The target is Fimbrial protein from Enterobacterales.

Target sequence: MMKTVLKATLITALITGPVLAADGNGKVQLSDLHFATAANGLQQIEGTGTNVSGGPVKTVIVKFNLLQNGAVIGNTAAMAENLEPGQQWKLQAPYDSITNKPDSFKVTELTVFNN

Starting minibinder sequence: SNEEYKNKILEALDILLKAFAKPGEEYTVKYYKVEDGKKKEISEEEFDEIIDKIDPDEEPSFAASNFDDSGPISVYAQLPGGKLLKFFVKIN

The two are predicted to dock like this:
Amino acid sequence: MMKTVLKATLITALITGPVLAADGNGKVQLSDLHFATAANGLQQIEGTGTNVSGGPVKTVIVKFNLLQNGAVIGNTAAMAENLEPGQQWKLQAPYDSITNKPDSFKVTELTVFNN
Amino acid sequence: SNEEYKNKILEALDILLKAFAKPGEEYTVKYYKVEDGKKKEISEEEFDEIIDKIDPDEEPSFAASNFDDSGPISVYAQLPGGKLLKFFVKIN
């Protein structure tokens, strides 16, 4: 086990639940990802997405694993549409289980359609 | 129009549902609103009333979640004003 590589990957995934940036193949950048409570009272992953592709983006789907003590206990996803070049949007990925309390998350997929 | 807005929402939710659903799974649509973190099933008529009150120039946001392999898939539209409509599906 290479301590440098493992610590960087593991620490980012486990310790920094509120902030983990991901880059969707150079087209969409995610930043400031963290747990929050939505205005409707549901728990959610919240953050900022940015279209950095240089062209319009028709659809973005971001999928997350929800983790509790390192185990996947569920997933959530967020979607955005019709992003101009450079446009930002507020990412919101609610989940509606009170009995499942994740303590961290990991982006598992970032899918971008129609430049 | 608000009918076009409703159809846009339903199409976006179908895209998300298909991204989560396994091929060949059957589903039915149910409508919910969410208040204070609690969902309440509502009729299609109440859903339409909520849609009719929305400024169609405001963009909804969309999400989906699943909390186990055999459990329901929840697909959401977050509407202006913080209301959330949940569709849900799985027949097993």

All structures here are computer models, and every effect on binding is predicted from them rather than measured.

In the first round, K86Y replaces a binder lysine that forms a salt bridge with target D96. What would you expect it to do to binding strength, if anything?

Prediction: Probably nothing, so the starting sequence remains the working design. Y86 makes no lasting contact, but binder F67 gains target I73, and binder Q78 reaches target Q44 and P94. Either the salt bridge matters little or these gains offset its loss.

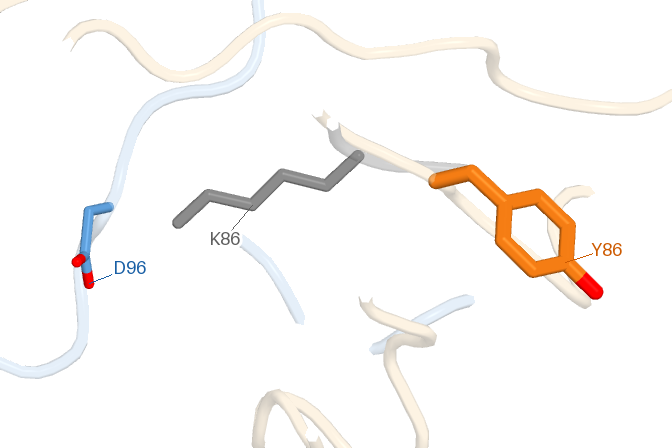
K86Y beside target D96, with the old side chain in gray, the new one in orange and the target in blue. Throughout, dashed lines are the polar contacts of just the one model drawn; a bond that most other predictions lack is treated as absent in the text.

Binder A12 and L16, in the first helix, both rest against target M79. Does the A12P/L16N variant retain, exceed or fall short of the working design's binding?

Prediction: It falls short and is set aside. The model cannot place this variant reliably. Proline may disturb the helix, and asparagine is a polar substitute for a leucine lying against methionine, but their effects cannot be separated.

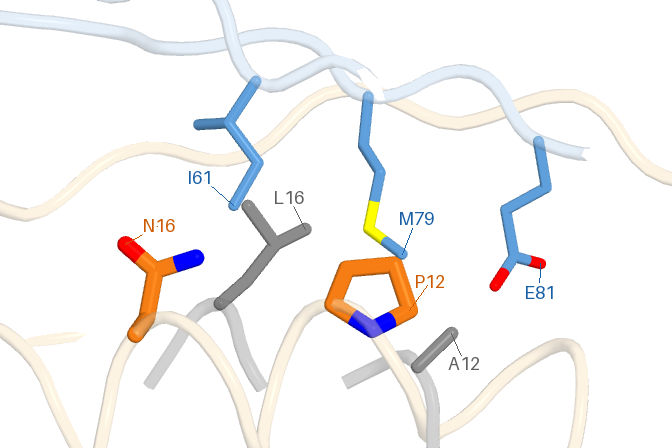
A12P/L16N laid onto the earlier pose, with target I61, M79 and E81.

Binder N66, in the third strand, hydrogen-bonds through its backbone to target N75. Does N66Q sacrifice binding strength?

Prediction: No, computed strength improves greatly, and N66Q enters the working design. Q66 keeps the backbone pairing with target N75. Binder F67 and Y76 gain packing against target I73 and Y95 respectively, and binder Q78 bonds to target Q44, though binder V34 leaves target N40. The benefit seems to come from a better fit elsewhere, since Q66 finds no new partner.

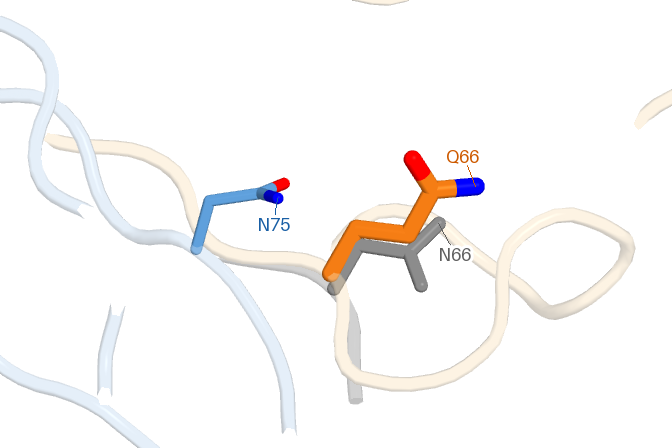
N66Q beside target N75.

Neither binder K8, in the first helix, nor D68, in the loop after the third strand, has a consistent target partner. Would you expect K8R/D68G to loosen the binder's hold?

Prediction: Yes, the modelled hold loosens sharply, and the pair is dropped. R8 forms a salt bridge with target E81 and the G68 backbone bonds to target N75, but the binder moves and its F67 loses target L66, I73 and G74. That packing may be worth more than the new polar contacts.

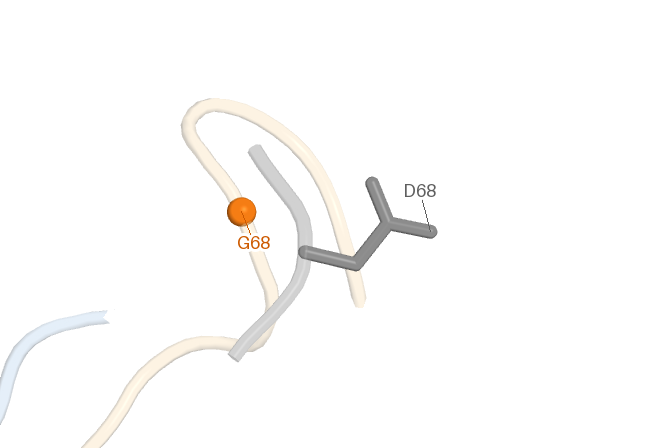
D68G, with the old binder laid onto the new pose and no target residue near enough to draw.

The next round makes D68G alone, at the same unengaged loop position. What should it do to binding?

Prediction: Probably weaken it greatly, so it is not kept. No dependable binding arrangement emerges. The glycine is enough to harm this design without K8R, perhaps by making the end of the strand too flexible.

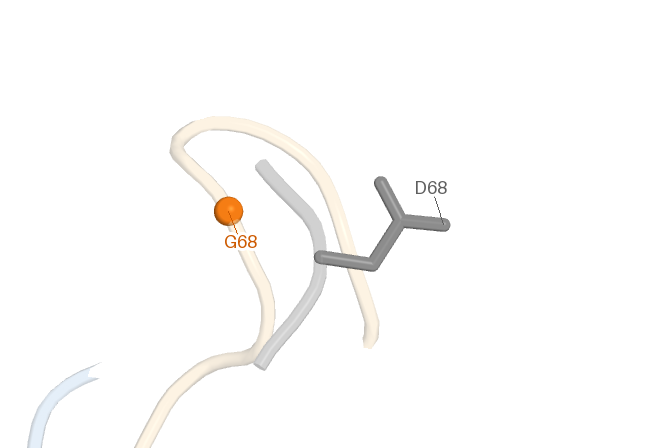
D68G, with no target residue near enough to draw.

Binder E35, in the first strand, grazes target N40. Binder Y76, in the fourth, packs against target L42, P94 and Y95 and hydrogen-bonds to the backbone of D96. Does E35Q/Y76F match, beat or trail the working design?

Prediction: It trails by a wide margin and is discarded. Q35 still grazes target N40, while F76 keeps only L42 and P94. Binder F67 gains target D96, but binder Q78 loses its bond to target Q44. The missing tyrosine hydroxyl is a plausible cause, although Y76F is not tested alone.

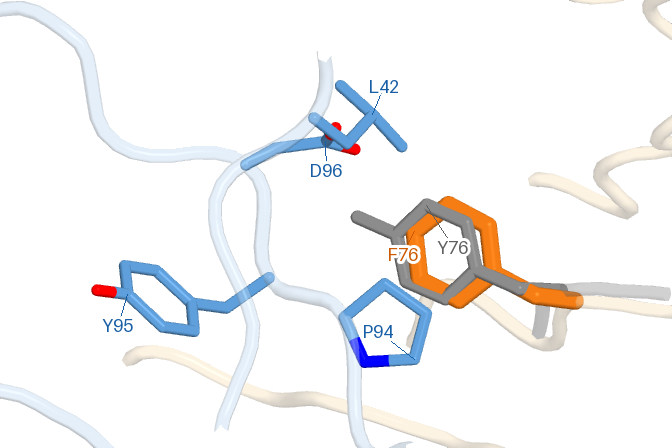
Y76F among target L42, P94, Y95 and D96.

Binder A19, in the first helix, only brushes target K63. Does A19V cost binding strength?

Prediction: Yes, a great deal in the model, and the working design stands. Valine packs against target I61 and K63, but the binder shifts. Its D36 loses backbone pairing with target N40, and its Y76 loses target Y95 and D96. Better local packing apparently comes at the expense of contacts elsewhere.

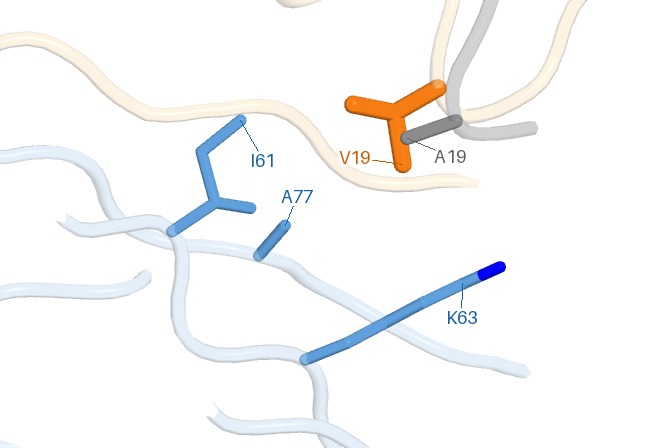
A19V near target I61, K63 and A77, with the old binder laid onto the new pose.

A19V/K86D changes that same alanine near target K63, along with the fifth-strand lysine that pairs with target D96. Would you expect the hold to loosen?

Prediction: No, it is expected to tighten, and both substitutions are carried forward. V19 again meets target I61 and K63, and binder Y76 again loses target Y95 and D96. D86 has no regular partner, but in the shifted pose binder K39 takes over the salt bridge to target D96, while binder F20 and Q78 gain target T76 and P94 respectively. Comparison with the previous round shows that K86D makes the difference when valine is present, possibly by freeing the binder to settle in a new position.

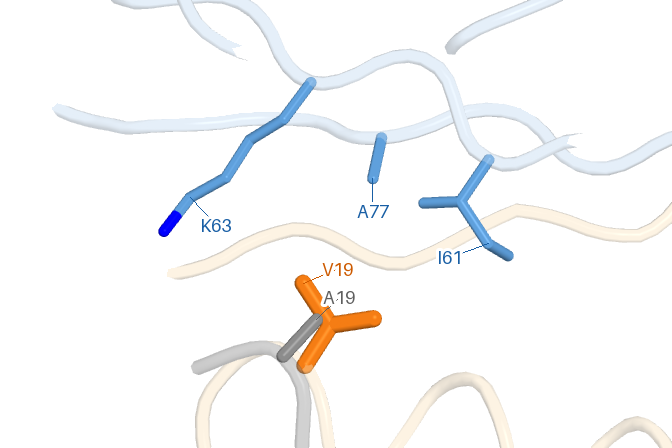
A19V from the A19V/K86D variant near target I61, K63 and A77, with the old binder laid onto the new pose.

Binder K18, in the first helix, has no stable contact. Binder Q78, in the fourth strand, hydrogen-bonds to target N40 and Q44 and lies against Q92 and P94. What would K18E/Q78I do to binding?

Prediction: Probably weaken it, so neither is adopted. The pose changes, E18 just reaches target L14, and binder F20 loses target K63. I78 preserves the packing, but its hydrocarbon side chain cannot make glutamine's hydrogen bonds, which may explain the decline.

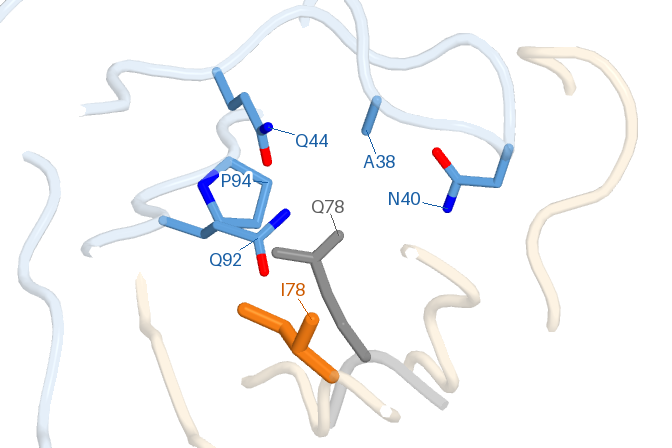
Q78I among target A38, N40, Q44, Q92 and P94.

Binder D52, in the second helix, forms a salt bridge with target K3, and binder D68 now skims target I73 and G74. Does D52N/D68G retain, exceed or fall short of the working design's binding?

Prediction: It exceeds it and becomes the working design. N52 gives up the salt bridge and binder Q78 leaves target Q92, but as the binder repositions, G68 forms a backbone hydrogen bond with target I73. Glycine may now let the strand pairing run further, although it was harmful in the earlier design. A contribution from D52N cannot be excluded.

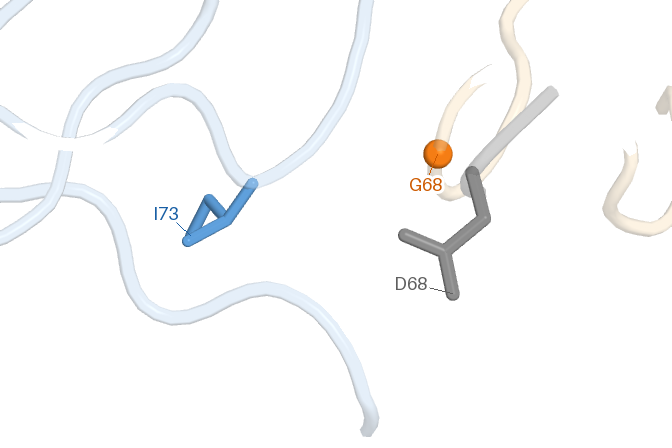
D68G beside target I73.

Binder A12 now lightly contacts target M79 and E81, while binder Q66 pairs with the backbone of target N75. Does A12P/Q66N give up binding strength?

Prediction: Yes, the computed loss is large, and the pair is rejected. The pose shifts, yet both positions keep their partners, so the contacts do not explain the result. Helix strain from proline and reversal of the helpful N66Q are both candidates.

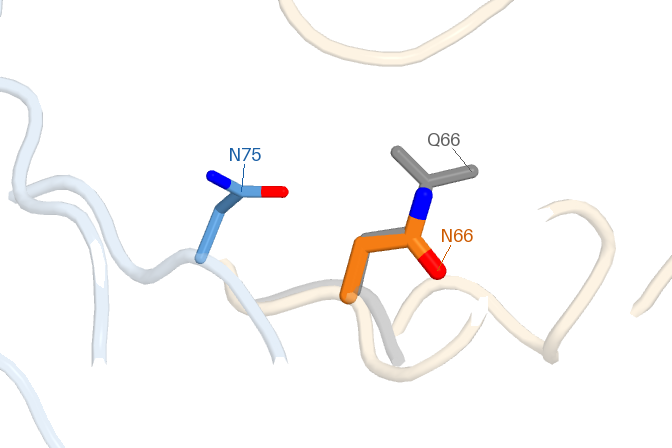
Q66N beside target N75.

Binder S65, in the third strand, sits against target T76 and Y95. Should S65W slacken the binder's grip?

Prediction: Yes, the modelled grip is far weaker, and serine stays. Tryptophan adds target L66 and D96, but the binder is displaced and its Q78 loses target N40, Q44 and P94. The large ring seems to lever another part of the interface away.

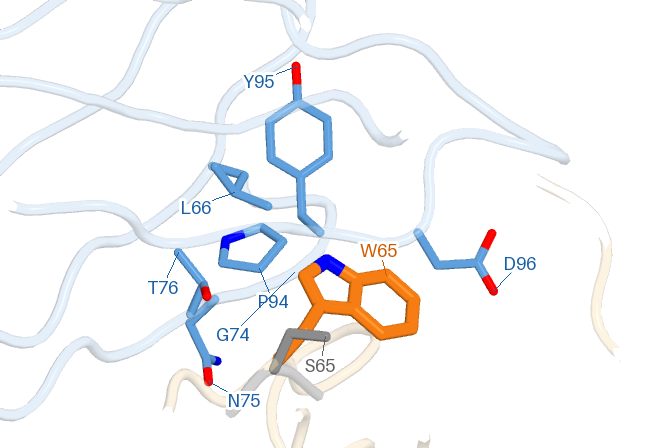
S65W with nearby target residues including L66, T76, Y95 and D96.

Binder K83, in the fifth strand, has only glancing contact with target N40. What effect, if any, would you expect from K83I?

Prediction: Probably none, and the working design is unchanged. Isoleucine makes the same marginal contact. The salt bridge from binder K39 to target D96 disappears, again suggesting that charge pairing there is dispensable.

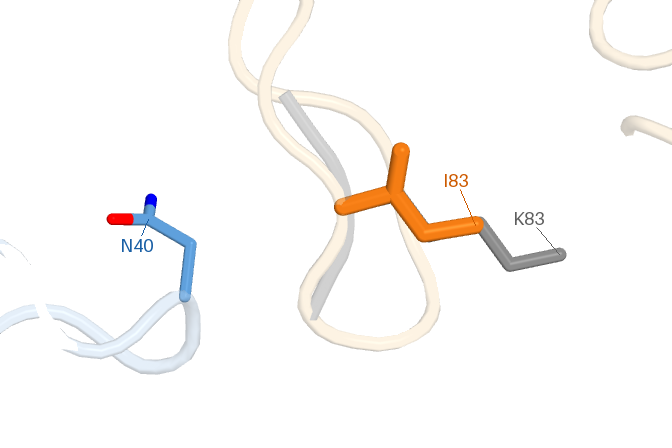
K83I beside target N40.

Binder G82 lies in a loop just within reach of target A39 and N40. Does G82Y equal, surpass or fall below the working design?

Prediction: It falls below and is left out. Tyrosine finds no lasting partner. Binder V34 gains target N40, but binder Q78 loses target Q44 and P94, and binder L84 loses target L42. The loop may need glycine's flexibility to position the flanking strands.

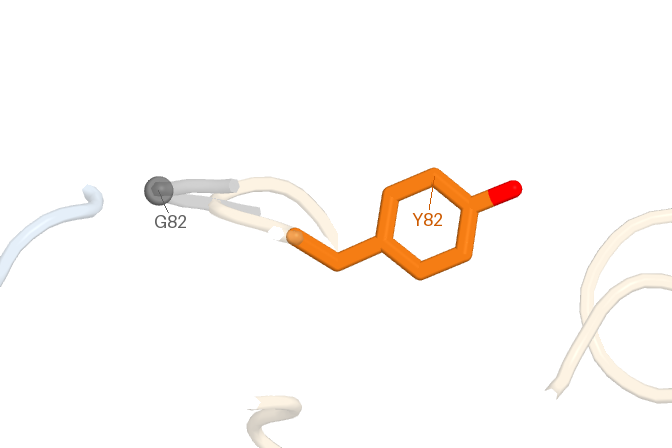
G82Y, with the old binder laid onto the new pose and no target residue near enough to draw.

Binder E44, in the second helix, brushes target K3. Does E44D sacrifice binding strength?

Prediction: No, predicted strength is about the same, though the substitution is not carried forward. D44 rests against target K3 and binder K18 meets target I15, while binder F20 loses target T76 and binder K39 loses target D96. The charge is conserved, and these exchanges appear to cancel.

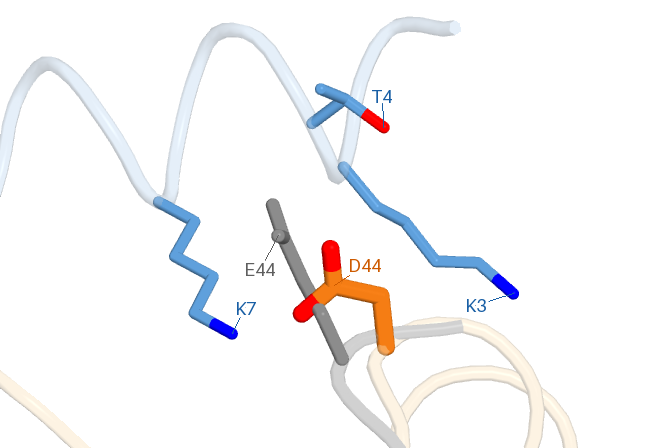
E44D near target K3, T4 and K7.

Binder E45, in the second helix, has no regular target contact. Binder A64, in the third strand, hydrogen-bonds through its backbone to target T76 and A77. Would you expect E45Q/A64H to loosen the hold?

Prediction: Yes, the computed hold is much looser, and both are dropped. The model gives no trustworthy placement from which to read contacts. Histidine may crowd the paired strands, but E45Q could also contribute.

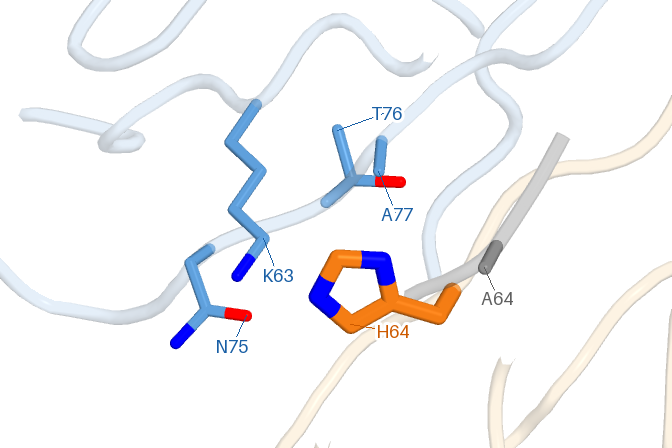
A64H with target K63, N75, T76 and A77.

Binder A63, in the same strand, nestles against target P94. How would A63V affect binding?

Prediction: It would probably weaken it severely, so alanine remains. Valine reaches target A78 as well as P94, but the binder moves, breaking hydrogen bonds from its D36 to target N40 and from its Q78 to target N40 and Q44. Even a small branched side chain seems too bulky here.

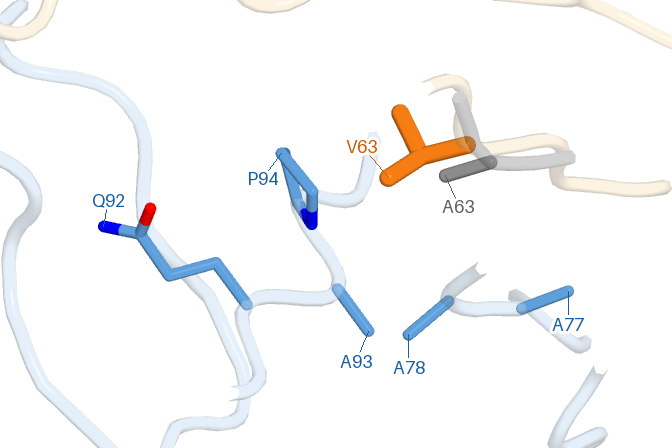
A63V among target A77, A78, Q92, A93 and P94.

Binder K18 now grazes target T12 and I15, and binder S65 still lies against target T76 and Y95. Does K18Y/S65Y retain, exceed or fall short of the working design's binding?

Prediction: It falls short and is not kept. Y18 packs against target I15, while Y65 contacts target L66, N75, Y95 and D96 and hydrogen-bonds to N100. However, the pose shifts, and neither Y65 nor binder F20 packs against target T76. As with tryptophan, bulk at position 65 may spoil the fit, though the role of K18Y is unresolved.

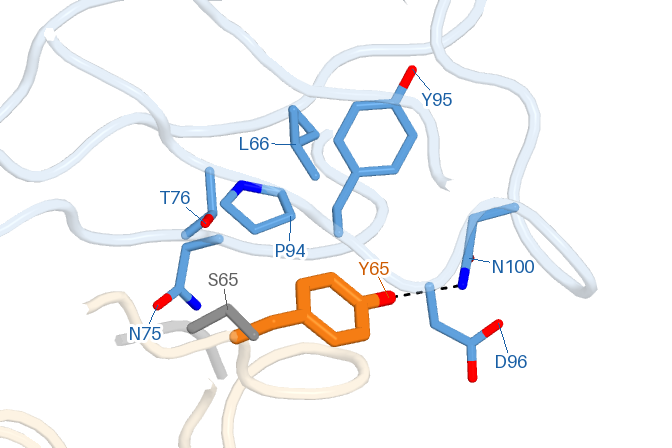
S65Y with nearby target residues including L66, N75, Y95, D96 and N100.

At the end of the third strand, binder Q66 pairs with target N75 and binder F67 leans on target N100. Does Q66R/F67L cost binding strength?

Prediction: Yes, the expected cost is large, and the working design stands. R66 keeps the backbone pairing, but L67 only skims target T99 and N100. The binder shifts, and its Q78 loses target N40, Q44 and P94. Either the added charge or the missing aromatic ring could be responsible.

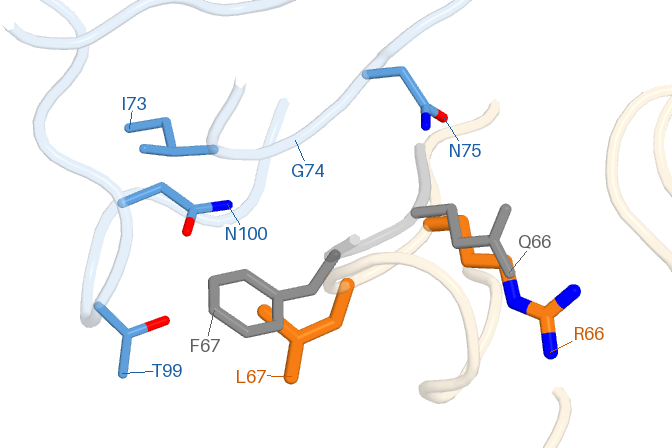
Q66R/F67L with target I73, G74, N75, T99 and N100.

The best design overall carries A19V/D52N/N66Q/D68G/K86D. It is predicted to bind far better than the starting design, and its interface is modelled with confidence.

Final sequence: SNEEYKNKILEALDILLKVFAKPGEEYTVKYYKVEDGKKKEISEEEFDEIINKIDPDEEPSFAASQFGDSGPISVYAQLPGGKLLDFFVKIN

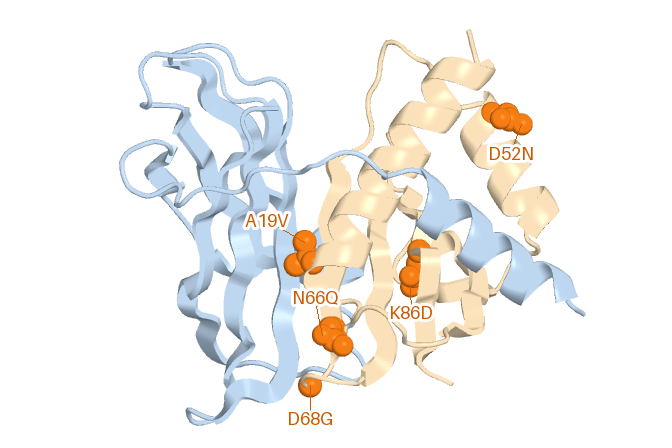
The final complex, with the target in pale blue, the binder in pale orange and the side chains that differ from the start as orange spheres.

What does this target want from a binder?

The predictions favor a binder strand that pairs closely with a target strand, with binder F62, A64, Q66 and G68 bonding to the backbones of target M79, A77, N75 and I73. They favor small side chains at binder positions 63 and 65, and probably 64, with glutamine at 66. Keeping F67 has support only from a paired substitution, and glycine at 68 is favored only alongside A19V, K86D and D52N.

On one side of this strand, the preferred models use hydrophobic helix residues: binder I15 and L16 cover target M79, V19 meets target I61 and K63, and F20 lies across target K63 and N75 to A77. Valine at 19 is favored only with K86D. On the other side, binder Y76 packs against target L42 and P94, Q78 hydrogen-bonds to target N40 and Q44, and the backbones of binder D36 and G37 hold target N40. Tyrosine at 76, a hydrogen-bonding side chain at 78 and glycine at 82 all appear worth keeping.

The predictions give little weight to salt bridges with target D96 or K3. They discourage bulk in the middle of the pairing strand and, less certainly, proline in the first helix. Above all, they disfavor gaining a local contact at the price of pulling the binder away from target N40 and Q44.